Interviewer: What surface does the binder cover on this target, an ImmA/IrrE family metallo-endopeptidase from Sporolactobacillus?

Designer: A patch of helices, loops and a short stretch of strand, with hydrophobic side chains flanked by charged ones. The structures and binding effects here are all predictions, since none of these binders has been made or tested.

Interviewer: The target sequence is: MSSRIDQIVAAHIKRFKTNDPFKIAAANNIMVKFWTFSNNEVFGIYRYERRNRFVFINRNLPISQQIFTCGHEVFHALYHTRMNTLFLSKNTLYPVGRFEREASEYSTKLLLYGISKNSDMTKESVCKEYGIPYEMQQYM

The starting binder, a nanobody numbered sequentially along its chain, is: QVQLQESGGGLVQPGGSLRLSCAASGTITSDNSMGWYRQAPGKERELVASITSSDYKLYAESVEGRFTISRDNVKNTLYLQMNSLKPEDTAMYYCRDRSDPSWGQGTQVTVSS

Folding the sequences together gives this model.
């Protein structure tokens, strides 16, 4: 069964000819900035201000997590445009709502698009490689 | 699909420089994110530099300011310029297209006095 997020990812790959969230952001005039947050539990922030869409990525994350965060926030910019959102580390106690789940599902499926699975790769190792939160394995 | 072959490694003294190359045996589209990874003995493989087709260049903190990733789309070649090398940079270095889960043979970089 193809989910709504699966259909969106396939459409984006076809339209933008890439699974790179930084390129998708640029193609959509989404401004991506790197920032040092005082709270290291913050992965990124999406802000809509004065008709501009801003994505802020925590500069202190490992590269793979920065890339994942970009995909997460780009989905907010495209599908939750008027919301201001905060993407937190999975070791926070705050519950993950539908909007955050959709953004993480999008980023997961985008980054893994077209990657064939083989018997040598566990879901855990793929998540580590691509900066994907552990709980997103269910969408793999 | 695309097979990548790393080269340019070697033995170098601390403070020295090396330029790694990653040549494609097939077609690399300019739309793919590419990266350099390294794996030291007894350690996990880590992503140390990544470049997107939009020219965002991302670096691990341990190499920022010393390593420069670049891509020549005409030659289908990815480069890693490594300056101010330190003993802790000693590792097998791999390049990879994010759309291809396989790893090549890598190229050994050894930084030793």

How do they meet?

Designer: The binder's CDR2 lies against target D20, F22, K23, F34, I63 and I67. CDR3 reaches target M121, E129 and Y130, while the framework touches I63, K128 and E129. Each variant is compared with its parent, the best design so far.

Interviewer: What does P101V do, in CDR3?

Designer: Predicted affinity falls. Binder P101 rests against target M121, and the valine variant cannot be placed reliably on the target. Proline restricts the backbone, so it may help shape the loop.

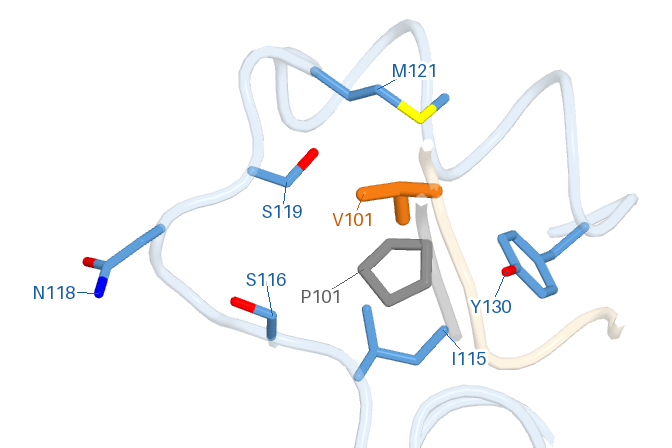
P101V near target I115, M121 and Y130, with the old side chain gray, the new one orange and target residues blue. In every panel, a dashed line is a polar contact in that particular model; the text goes by what most predictions agree on, which may be fewer bonds.

Interviewer: And L58Y, in CDR2?

Designer: Predicted affinity falls sharply. Binder L58 nestles among target F22, F34, I63 and I67, a hydrophobic cluster well suited to leucine. With tyrosine the binding position becomes uncertain, perhaps because the ring and hydroxyl fit poorly there.

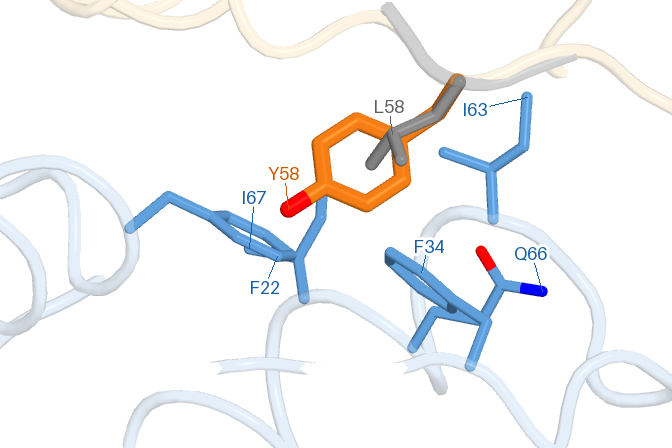
L58Y, laid onto the parent's pose, with target F22, F34, I63 and I67.

Interviewer: What about R98M, in CDR3?

Designer: It brings a large fall in predicted affinity. Binder R98 hydrogen-bonds through its backbone to target Y130. Methionine has the same backbone but yields no dependable pose, which suggests the side chain matters too.

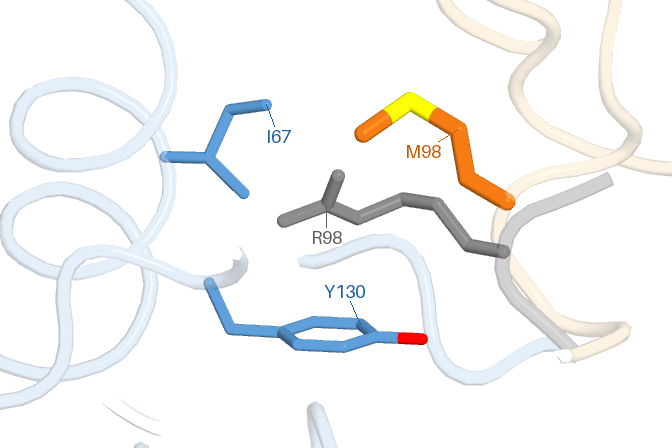
R98M beside target I67 and Y130.

Interviewer: Suppose that position takes valine, R98V?

Designer: Predicted affinity again falls steeply. Valine is short, branched and uncharged, and no trustworthy complex emerges in which to look for the bond to target Y130.

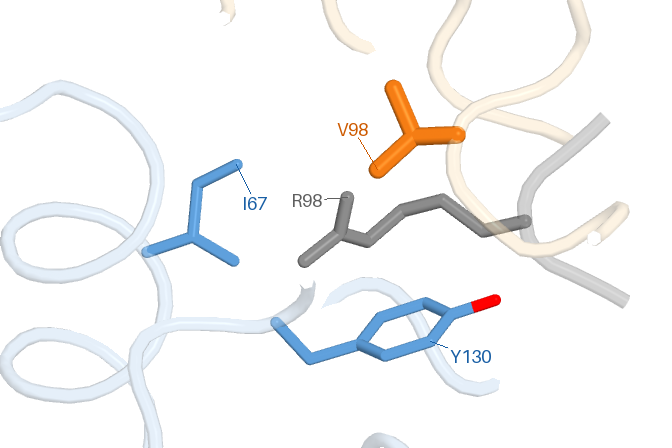
R98V with target I67 and Y130.

Interviewer: How does R98H fare?

Designer: Predicted affinity falls a long way, and the pose is unresolved. Histidine can form hydrogen bonds, but it is shorter than arginine and mostly neutral. Reach, charge or both may be needed near target Y130.

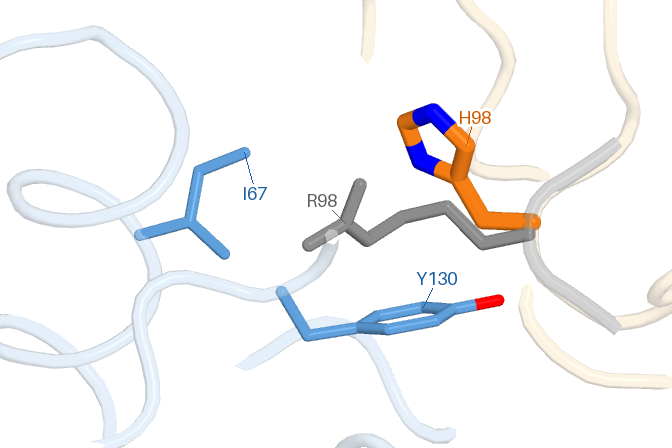
R98H, overlaid on the parent's pose, near target I67 and Y130.

Interviewer: What happens with R98T and S99R together?

Designer: The fall in predicted affinity is large. In the parent, binder R98 bonds to target Y130 and S99 grazes target I115, whereas the variant has no convincing placement. An arginine one position along does not compensate here, though the two effects cannot be separated.

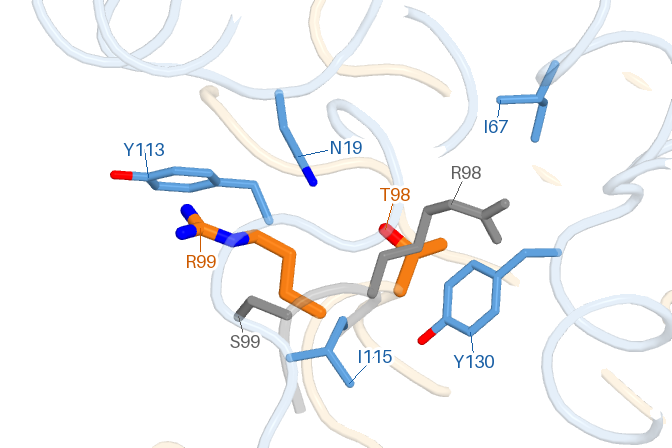
R98T and S99R near target N19, I67, I115 and Y130.

Interviewer: And R96Y, also in CDR3?

Designer: Predicted affinity falls heavily. Binder R96 forms a salt bridge with target E129, and the tyrosine variant docks without any certainty. Either losing the positive charge or adding a rigid ring could be responsible.

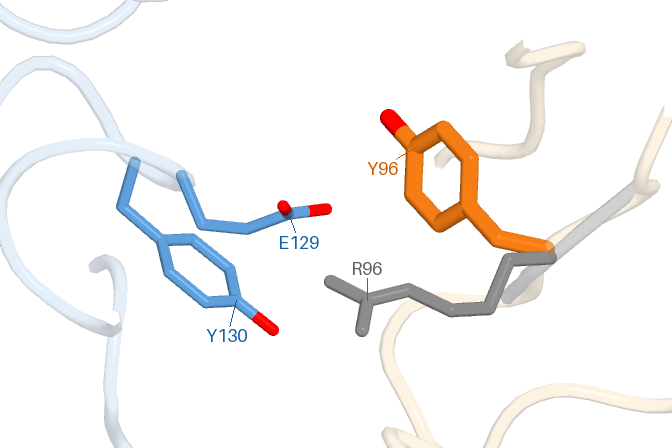
R96Y, set onto the parent's pose, with target E129 and Y130.

Interviewer: What comes of pairing D31W in CDR1 with L58V?

Designer: A steep fall in predicted affinity, with no reliable pose. Binder D31 only brushes target K17, while L58 sits in the hydrophobic cluster. Valine may underfill that space, but the bulky tryptophan could equally be at fault.

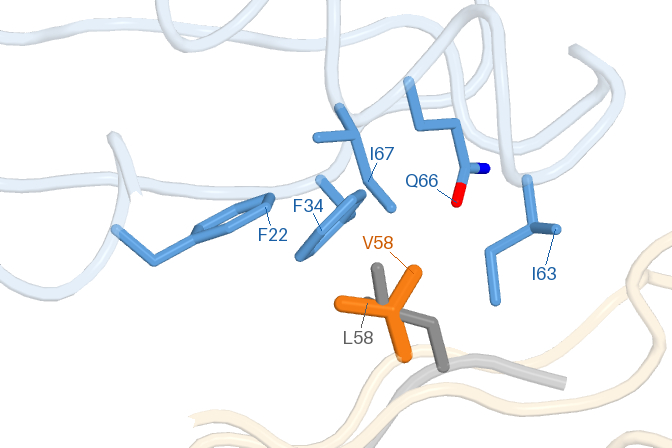
L58V among target F22, F34, I63 and I67.

Interviewer: How about Y56I in CDR2, together with R96K?

Designer: Predicted affinity rises, and this variant becomes the parent. Binder Y56 lies against target F22, whereas isoleucine reaches both F22 and F34, a plausible gain in hydrophobic fit. K96 keeps the positive charge but has no lasting target contact, so this variant does without the E129 salt bridge. Neither swap can be credited alone.

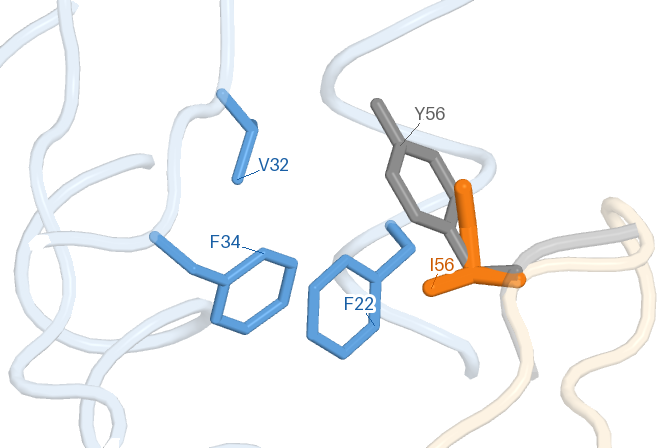
Y56I beside target F22, V32 and F34.

Interviewer: From that parent, what does Y59V do in CDR2?

Designer: Predicted affinity falls. Binder Y59 just skims target I63, and valine skims both I63 and R59. Such faint contacts do not explain the loss.

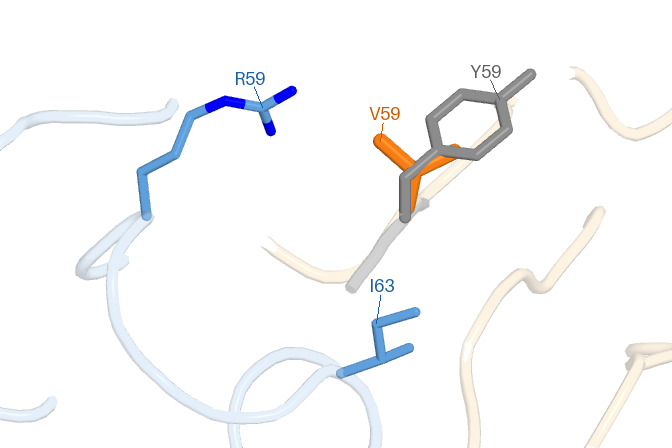
Y59V near target R59 and I63.

Interviewer: And S54A in CDR2, combined with R98K?

Designer: Here predicted affinity falls. At binder position 54, alanine keeps the backbone hydrogen bond to target D20 and the contact with K23, and adds one with F22. In this parent, binder R98 also hydrogen-bonds to target S64; lysine loses that and retains only the backbone bond to Y130. That may be the cost, although neither swap is isolated.

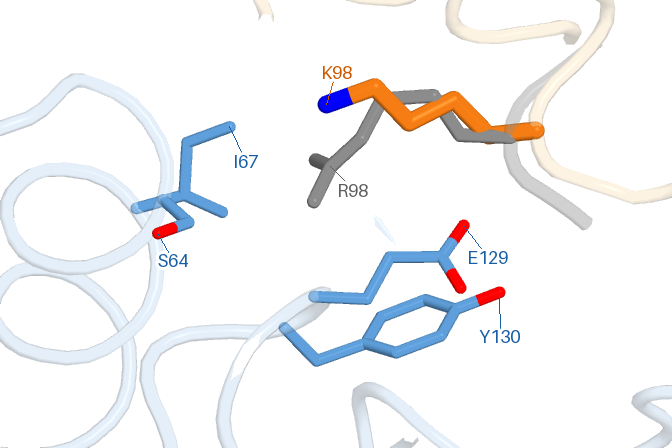
R98K with target S64, I67, E129 and Y130.

Interviewer: What is the effect of S99P?

Designer: A fall in predicted affinity. Proline presses against target I115, which binder S99 hardly reaches, so the contacts alone would suggest a gain. Its constrained backbone may suit this part of CDR3 poorly.

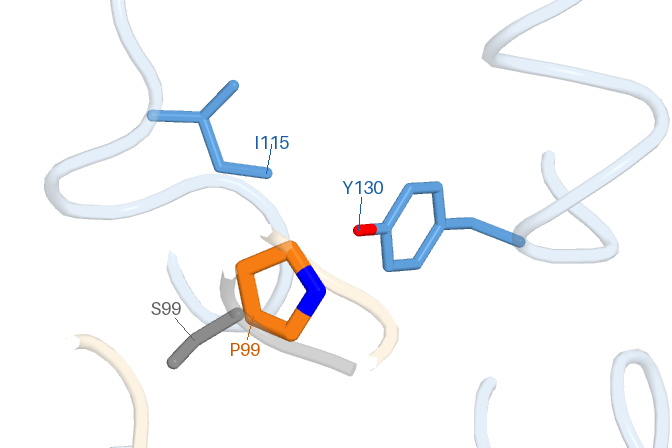
S99P next to target I115 and Y130.

Interviewer: What about Y59F?

Designer: Predicted affinity is essentially unchanged, so the parent stays. Phenylalanine grazes target I63 as tyrosine does. Elsewhere, binder S99 gains a backbone-to-backbone hydrogen bond with target S116, and P101 meets target N118, without net benefit. Alongside the valine result, this suggests that the ring matters more than the hydroxyl.

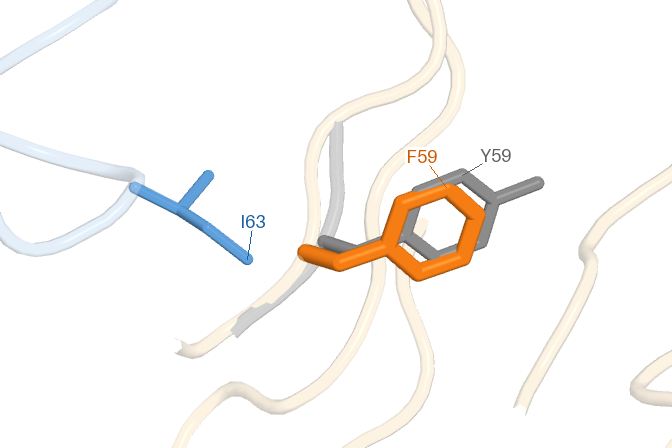
Y59F beside target I63.

Interviewer: How does S50N, in CDR2, turn out?

Designer: Predicted affinity rises, and the swap is carried forward. Binder S50 only brushes target I63 and I67, while the longer asparagine sits firmly against I63. Although it is polar, the gain seems to come from filling space.

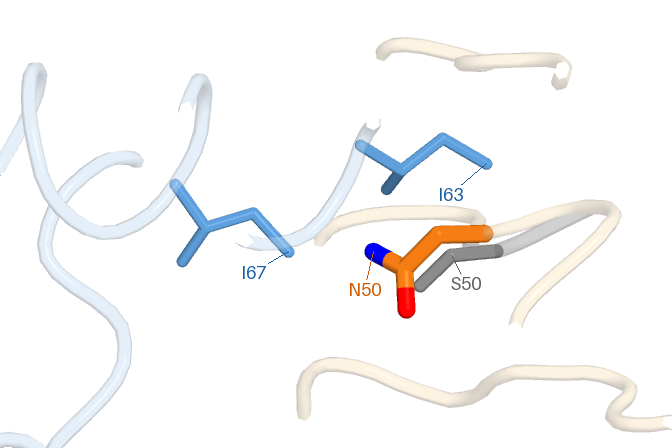
S50N with target I63 and I67.

Interviewer: And S53A, in the same loop?

Designer: It gives a rise in predicted affinity and a new parent. Binder S53 bonds to target D20 through both backbone and side chain. Alanine keeps the backbone bond and lies snugly against D20 and K23. Binder D31 also gains a backbone hydrogen bond to target T18, while E44 loses some packing against target K128. Closer seating of the loops may outweigh the lost hydroxyl.

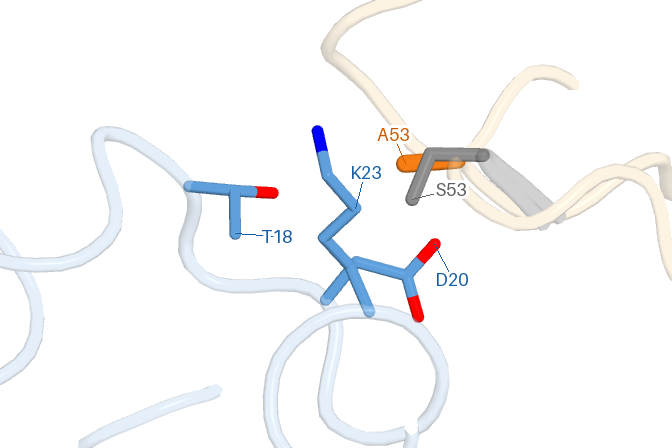
S53A near target T18, D20 and K23.

Interviewer: What does S33N do, in CDR1?

Designer: Predicted affinity holds about level, and the swap is not kept. Both residues rest on target D20, and asparagine adds a hydrogen bond to it. That bond may merely replace one to water.

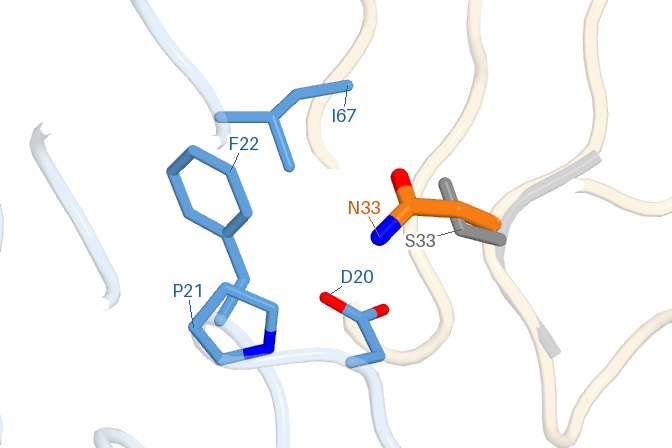
S33N with target D20, P21, F22 and I67.

Interviewer: What about R98H on this parent?

Designer: Predicted affinity falls sharply. Binder R98 now lies along target I67 and Y130. Histidine preserves the backbone bond to Y130 but loses both packing contacts, which suggests that arginine's long side chain contributes more than that bond alone can supply.

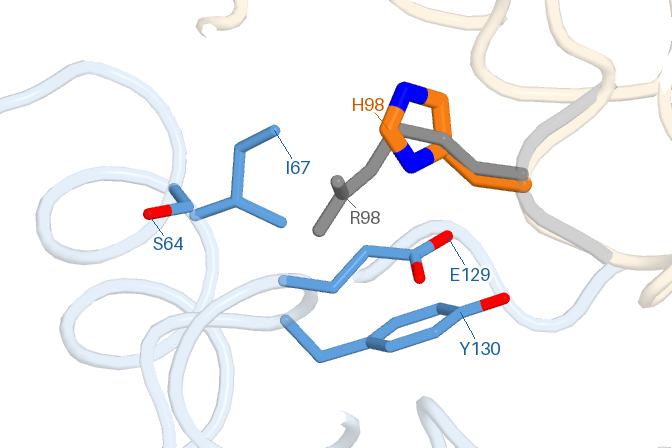
R98H near target S64, I67, E129 and Y130.

Interviewer: Which design is best overall?

Designer: The one carrying S50N, S53A, Y56I and R96K. Its predicted affinity is far above the start's, and its interface is modelled with confidence.

Its sequence is: QVQLQESGGGLVQPGGSLRLSCAASGTITSDNSMGWYRQAPGKERELVANITASDIKLYAESVEGRFTISRDNVKNTLYLQMNSLKPEDTAMYYCKDRSDPSWGQGTQVTVSS

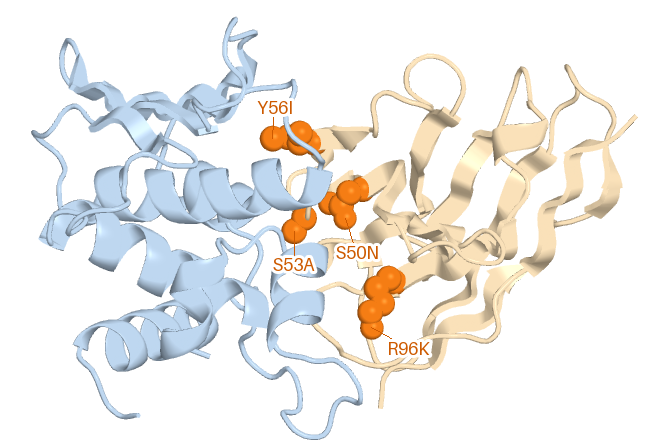
The final complex, with the target pale blue, the binder pale orange and side chains that differ from the start as orange spheres.

Interviewer: So what does this target want from a binder?

Designer: The predictions favor close packing on target F22, F34, I63 and I67. Binder I56 and L58 supply medium-sized aliphatic side chains, supported by L47, N50 and T52. Beside target D20 and K23, they favor a small alanine at binder position 53, with backbone hydrogen bonds from A53 to target D20 and from D31 to target T18.

In CDR3 they favor arginine at 98, against target I67 and Y130, and proline at 101, against target I115. Binder E44 pairs with target K128, an aromatic ring suits position 59, and lysine at 96 is acceptable alongside I56.

They argue against replacing R98 or P101, and against tyrosine at 58 or 96, valine at 59 and proline at 99. An added contact or hydrogen bond does not by itself mean higher predicted affinity.